The target was a bacterial ParE-like toxin domain-containing protein.

Target sequence: MKHLTLPRFWQCYHQLPKEIQALADKNYELLKVDPYHPSLHFKKVGRRKQLQSVRVGDSYRALGVEKSEGIVWFWIGTHGDYDAILAQK

Starting nanobody, numbered sequentially along the chain: EVQLVESGGGLVKPGGSLRLSCAASGFTFEYFEMAWFRQAPGKEREFVSKIRGEGYAKYADSVKGRFTISRDNAKNSLYLQMNSLRAEDTAVYYCARLKEVFFDDPDIWGQGTLVTVSS

Co-folded model of the target and the binder:
Amino acid sequence: MKHLTLPRFWQCYHQLPKEIQALADKNYELLKVDPYHPSLHFKKVGRRKQLQSVRVGDSYRALGVEKSEGIVWFWIGTHGDYDAILAQK
Amino acid sequence: EVQLVESGGGLVKPGGSLRLSCAASGFTFEYFEMAWFRQAPGKEREFVSKIRGEGYAKYADSVKGRFTISRDNAKNSLYLQMNSLRAEDTAVYYCARLKEVFFDDPDIWGQGTLVTVSS
């Protein structure tokens, strides 16, 4: 399964603390080789289960959508903002 | 069909400038990091520059300050502006799509465009 990004994902990424950016990079490497690693919490989320989610440390999350090309990651940010996004769907 | 088509190569004198273009088709361009590679006669293909969908770019040390990579997601196009060209920049330049996020291996290559830097 390919992992792809929208430009918006990177715009969110650049706003993160540098240590969280580094952790996101590590978790993506882990996602490539061991997608079921317990630390990732890689799962379907949202009311209609249309979104994919990974954990980035205790306080951050990333969101993607499954497309024919693979999972397209469109957002990364705080757990609080993640909860707000999921509540809107 | 996924395709990358380079253009803009040619003969240029040392110190000159040249702009390469790459037209992409058959895939959603903005999802992918894109790159330029080059291969000089008798040498292995080497990394030149890469650019993420939002415009964050990286360069090989040998071209920093002289080359500028850019992209236009609306036109499905990748560019390389080459300034202060040197004889050692002579090579076939390849447009490449990197296969997924945080992964430096290309999965699609163009056919290449020849750049010759000579007096």

Every structure and binding outcome below is a prediction drawn from a modeled interface, not a measurement.

## Mutant 1: G53M/D107Y

In the starting binder, G53 in CDR2 only grazed target P7, while D107 in CDR3 formed a salt bridge with target K2. When it came to G53M/D107Y, predicted binding got far worse.

The mutant could not be placed reliably on the target, so its new contacts were unknown. Methionine may have crowded a spot where glycine needed no room, and tyrosine gave up a charge pair. Either could have been responsible.

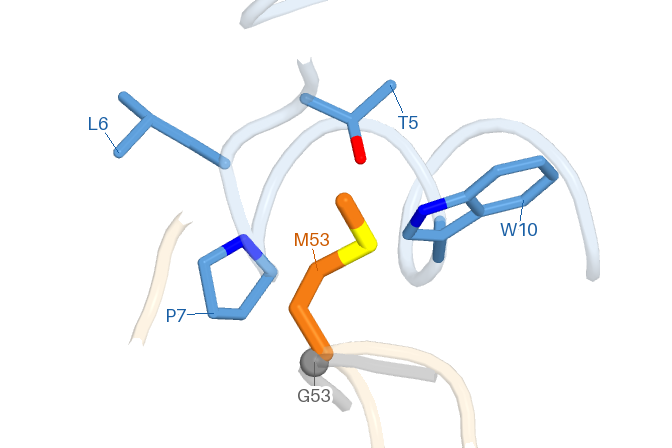
G53M overlaid on the parent's pose, with the old residue in gray, the new one in orange, and target T5, L6, P7 and W10 in blue. Each close-up shows one of several predicted models, with close polar atoms joined by dashes; the description keeps to bonds found in a majority of the models.

## Mutant 2: G53Q/E54W

The same glycine changed along with binder E54, which lay against target P7 and W10 and hydrogen-bonded to target H14. Taken as a pair, G53Q/E54W appeared to strongly disfavor binding in the model.

No dependable complex emerged. Enlarging two adjacent residues may have kept CDR2 from approaching the target helix.

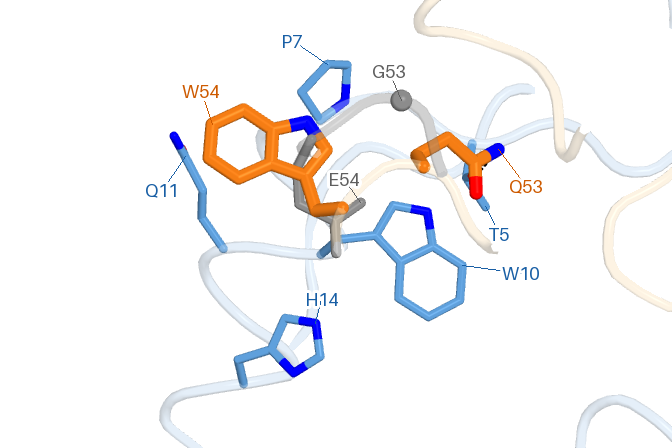
G53Q/E54W beside target P7, W10, Q11 and H14.

## Mutant 3: Y31N/R52L

Binder Y31 nestled against target L4, L6, E69 and V72 and shared a backbone hydrogen bond with target T5. Binder R52 rested on target W10 and hydrogen-bonded to H14. The Y31N/R52L mutant's predicted binding fell far below that of the parent sequence.

Its position on the target was uncertain. Asparagine probably could not cover a largely hydrophobic patch as a ring did, and leucine's side chain cannot form hydrogen bonds.

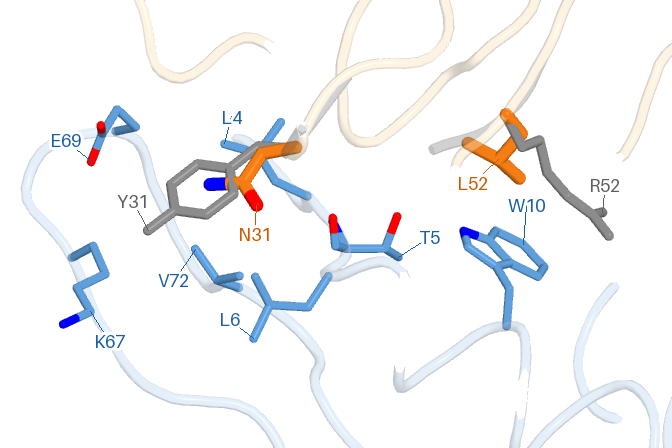
Y31N/R52L overlaid on the parent's pose, near target L4, L6, W10, E69 and V72.

## Mutant 4: E33F/G53P

Binder E33 in CDR1 had no consistent contact with the target, and G53 only brushed target P7. With E33F/G53P, predicted binding got better, and this became the parent sequence.

F33 now lay against target W10, and P53 against both P7 and W10. The likely benefit was nonpolar surface around the tryptophan, perhaps helped by proline stiffening CDR2. The two contributions could not be separated.

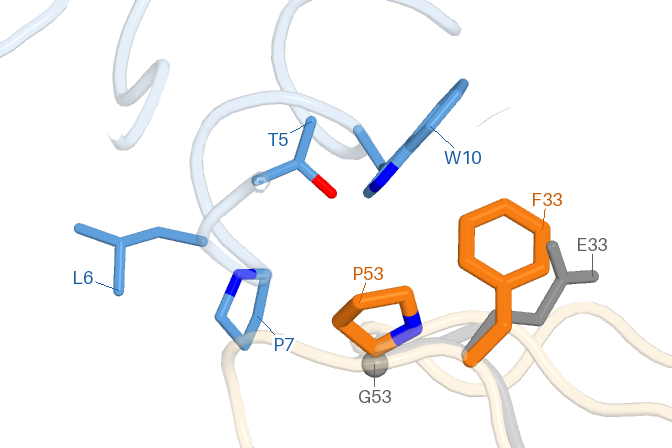
E33F/G53P beside target T5, L6, P7 and W10.

## Mutant 5: E30S/Y31I

In CDR1, E30 leaned on target L6 and P7, and Y31 still covered target L4, L6, E69 and V72. Taken together, E30S/Y31I appeared highly unfavorable for predicted binding.

The model found no convincing way to dock it. Serine has less reach than glutamate, and isoleucine, though hydrophobic, is branched where tyrosine is flat, so both may have spoiled the fit.

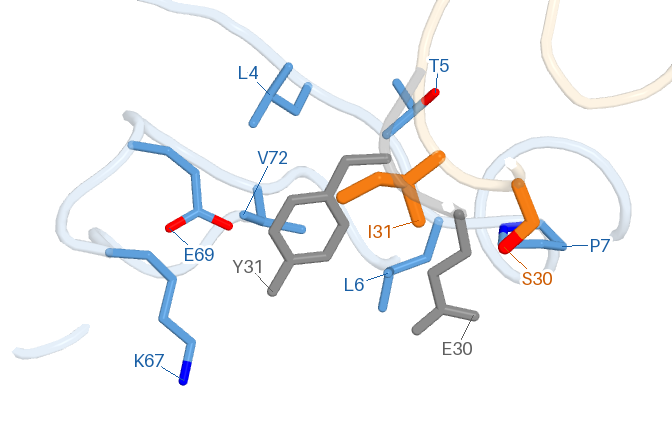
E30S/Y31I beside target L4, L6, P7, E69 and V72.

## Mutant 6: F33Y

This mutation added a hydroxyl to binder F33, whose ring touched target W10. The F33Y mutant was predicted to bind far less well than the parent sequence.

There was no reliable pose to inspect. The ring's tip may have sat in a tight space, where a hydroxyl would clash or lose its water without finding a partner. The original glutamate, being flexible, could have avoided that space.

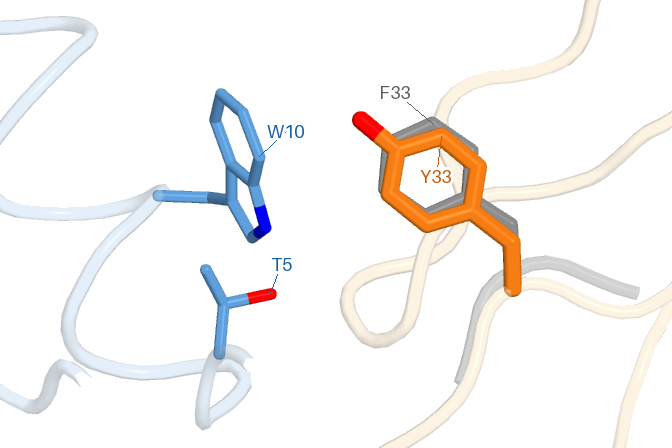
F33Y beside target T5 and W10.

## Mutant 7: P53I/F103D

Binder P53 sat against target P7 and W10, while F103 in CDR3 lay along target K32. As for P53I/F103D, computed binding got much worse.

Aspartate near lysine might suggest a salt bridge, but the complex was too uncertain to show one. Isoleucine may have disturbed the compact fit of CDR2 and masked whatever aspartate did.

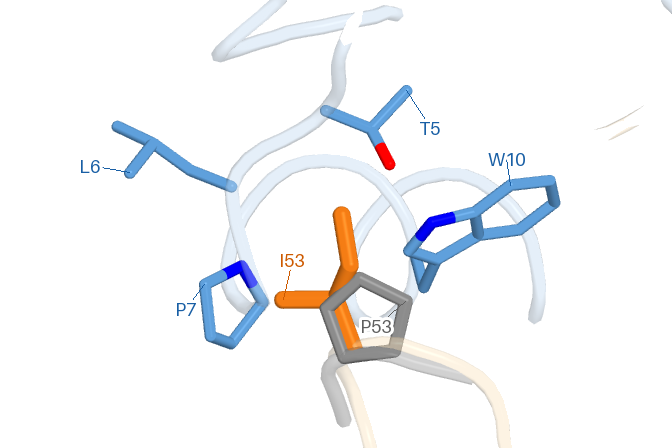
P53I overlaid on the parent's pose, near target T5, L6, P7 and W10.

## Mutant 8: P53Y

Here only binder P53, the neighbor of target P7 and W10, was replaced. Taken on its own, P53Y appeared to strongly disfavor modeled binding.

No clear binding mode remained. Every mutant with methionine, glutamine, isoleucine or tyrosine here had fared badly, which suggested room for only a compact residue, though just tyrosine was tested alone.

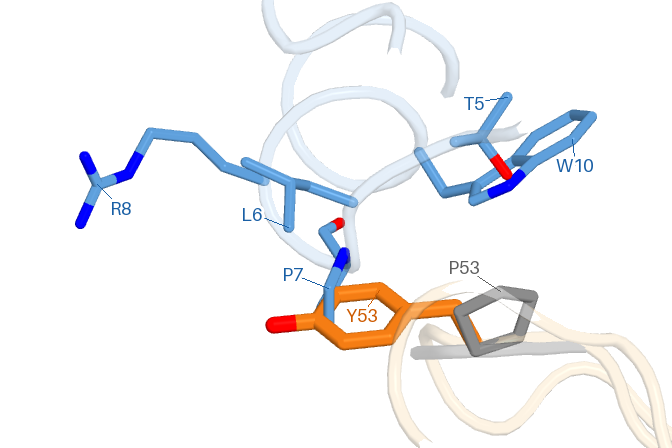
P53Y overlaid on the parent's pose, near target L6, P7, R8 and W10.

## Mutant 9: E100G

Binder E100 in CDR3 hydrogen-bonded to the backbone of target H3 and lay against target K32, forming a salt bridge. The E100G mutant's predicted binding trailed the parent sequence by a wide margin.

The model could not settle on a complex. Removing the side chain eliminated the carboxylate behind both polar interactions, and glycine may also have loosened the loop.

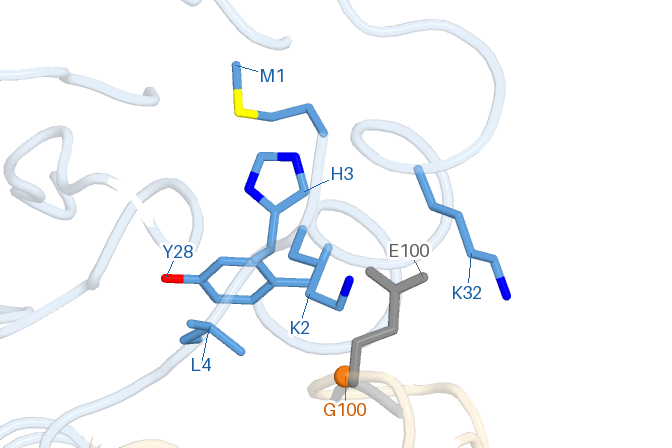
E100G beside target K2, H3, Y28 and K32.

## Mutant 10: E54V

Binder E54 still touched target P7 and W10 and hydrogen-bonded to H14. When it came to E54V, predicted binding got far worse.

The new contacts could not be read with confidence. This position may need an acidic or at least polar group, or valine's branching next to the backbone may have suited the loop poorly.

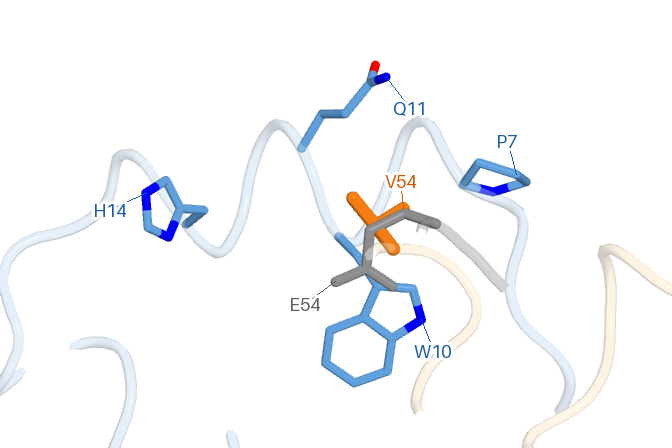
E54V beside target P7, W10, Q11 and H14.

## Mutant 11: R52W/F102E

Binder R52 spanned target W10 and H14, while F102 in CDR3 rested against target D25 and Y28. In combination, R52W/F102E appeared to weigh heavily against predicted binding.

No trustworthy pose resulted. A rigid tryptophan may have been unable to reproduce arginine's contacts, and glutamate may have been repelled by target D25.

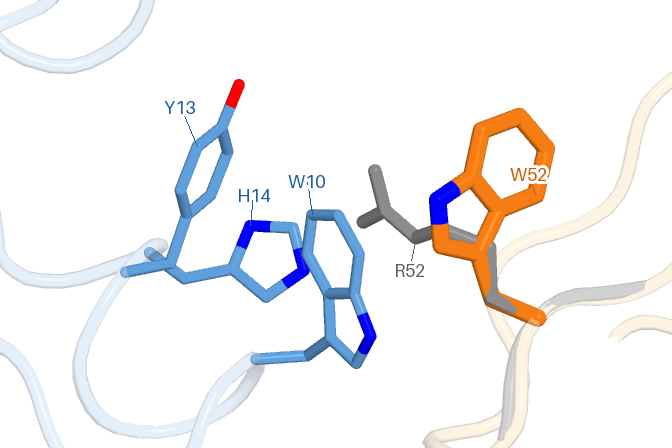
R52W overlaid on the parent's pose, near target W10, Y13 and H14.

## Mutant 12: E100N/D107P

Binder E100 engaged target K32 and the H3 backbone, and binder D107 paired with target K2. In predicted binding, E100N/D107P greatly underperformed the parent sequence.

Its placement was unresolved. Losing the acidic partners of two target lysines was a plausible cause, although proline could also have distorted the base of CDR3.

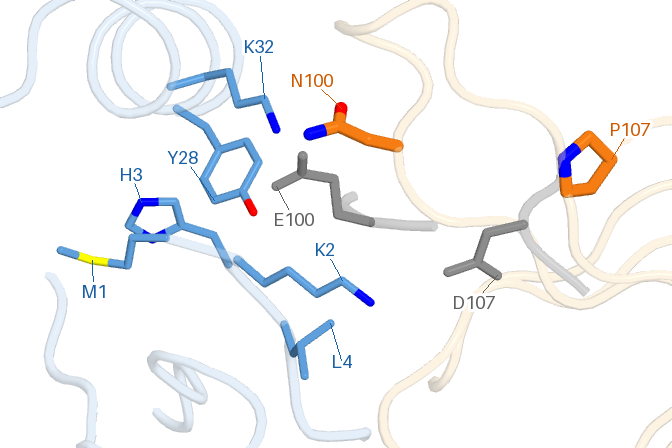
E100N/D107P overlaid on the parent's pose, near target K2, H3, Y28 and K32.

## Mutant 13: K99E/F102H

Binder K99 made only glancing contact with target K2 and L4, and F102 lay against target D25 and Y28. With K99E/F102H, predicted binding got worse, though less sharply than in the earlier losses.

No reliable complex was obtained, so contacts did not explain the result. Any attraction between the new glutamate and target K2 was apparently not enough.

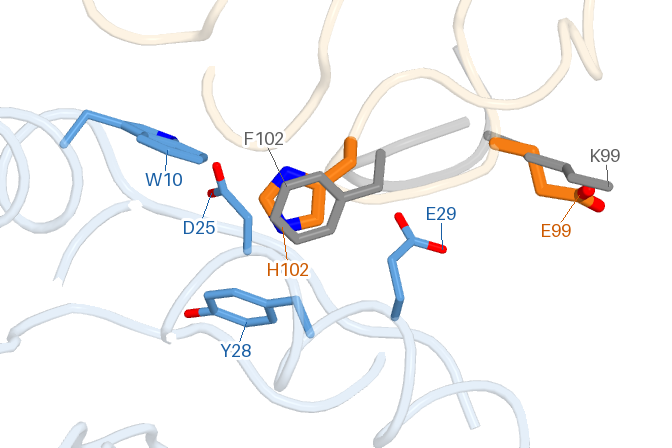
K99E/F102H, shown with target W10, D25, Y28 and E29.

## Mutant 14: F103N

Binder F103, whose ring lay along target K32, became a small, neutral amide. Taken on its own, F103N appeared to strongly favor binding in the model, and it joined E33F/G53P in the parent sequence.

N103 hardly reached K32, so direct contact did not account for the gain. A polar residue may have suited this spot beside a lysine, or let CDR3 sit differently. In this complex, the backbone of binder F102 hydrogen-bonded to K32. The similarly sized aspartate had been tried only alongside P53I, so that loss did not contradict this reading.

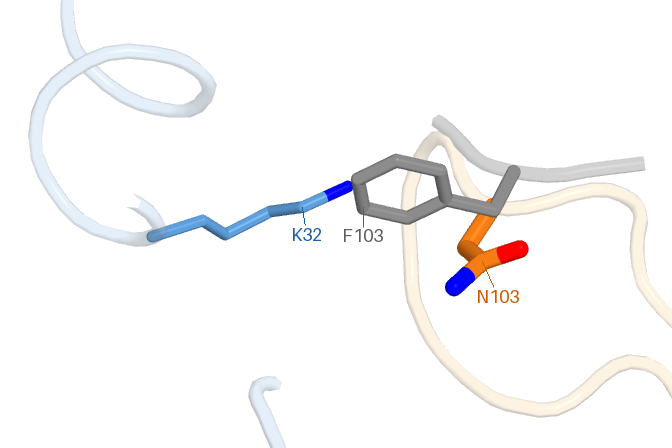
F103N beside target K32.

## Mutant 15: E100Y/D105T

In the new parent sequence, E100 touched target K2 and hydrogen-bonded to target Y28 and the H3 backbone. Binder D105 had no lasting target contact. The E100Y/D105T mutant's computed binding fell far short of the parent's.

It could not be docked with confidence. Given E100G, losing the glutamate was the likelier cause. Its partners had varied between parents, but its bond to the H3 backbone had persisted.

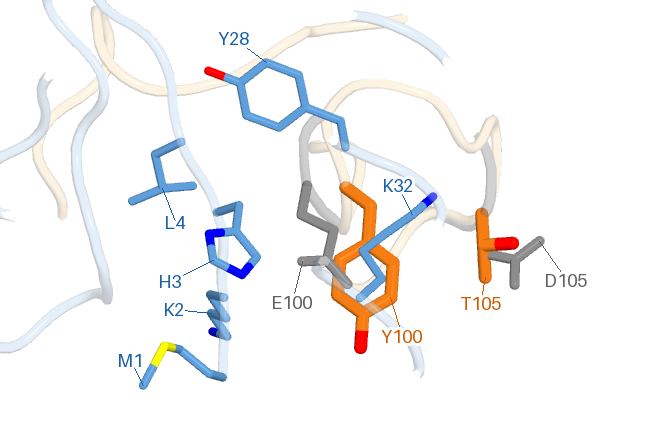
E100Y/D105T, shown with target K2, H3, Y28 and K32.

## Mutant 16: E54D/F102G

Binder E54 contacted target P7, W10 and H14. Binder F102 lay against target W10, D25 and Y28, with its backbone bonded to K32. When it came to E54D/F102G, predicted binding got better, and both mutations were kept.

D54 stayed against P7 and W10 without the H14 hydrogen bond, suggesting that valine had fared badly for some reason beyond losing that bond. G102 only skimmed Y28 and K32. Elsewhere, binder F32 gained contact with target E69, binder V101 traded packing against target H3 and T5 for L4, and binder P53 lost its packing against W10. Glycine may have let the loops resettle, but neither mutation could be credited alone.

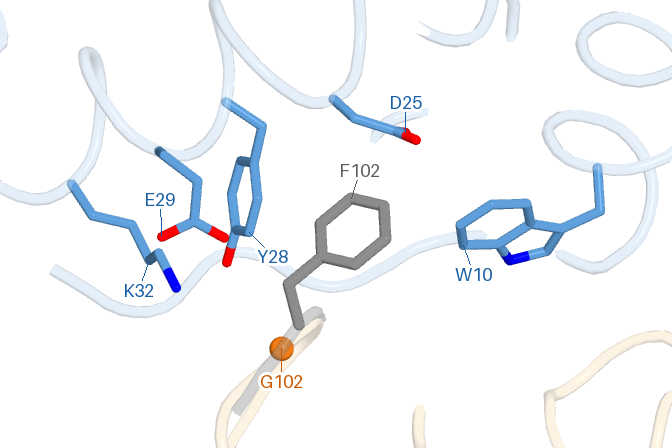
F102G beside target W10, D25, Y28, E29 and K32.

## The resulting design

The best design carried E33F/G53P/E54D/F102G/F103N. Its interface was modeled with confidence, and its predicted binding was far better than that of the start.

Final sequence: EVQLVESGGGLVKPGGSLRLSCAASGFTFEYFFMAWFRQAPGKEREFVSKIRPDGYAKYADSVKGRFTISRDNAKNSLYLQMNSLRAEDTAVYYCARLKEVGNDDPDIWGQGTLVTVSS

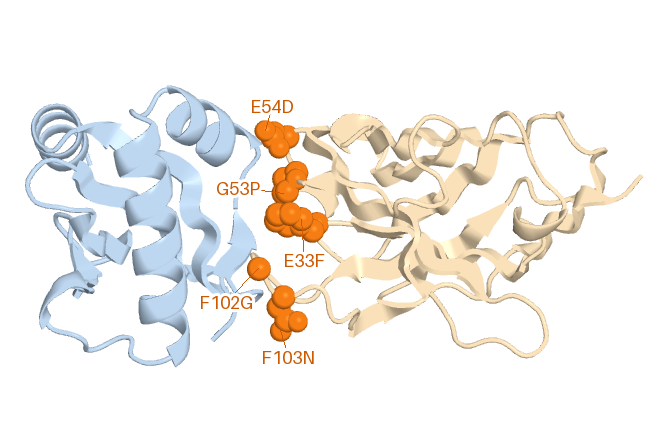
The whole final complex, with the target in pale blue, the binder in pale orange and side chains that differ from the start as orange spheres.

## What this target wants

The predictions favored a close fit around target P7 and W10. On the binder, that meant phenylalanine at 33, a compact proline at 53, an acidic residue at 54, and R52 reaching across to target H14. Binder Y31 and F32 supplied aromatic cover for target L4 and E69, with Y31 extending to L6 and V72.

In CDR3, the favored designs kept E100 and the V101 backbone hydrogen-bonded to the backbone of target H3, and D107 paired with target K2. V101 was never varied, and positions 31, 52 and 107 changed only in double mutants, so their requirements were less certain. Small residues were preferred near target Y28 and K32: asparagine at binder position 103 and, in company with D54, glycine at 102.

The predictions argued against a hydroxyl on the binder's ring at 33, bulk at 53, hydrophobic replacements at 54 and loss of the glutamate at 100.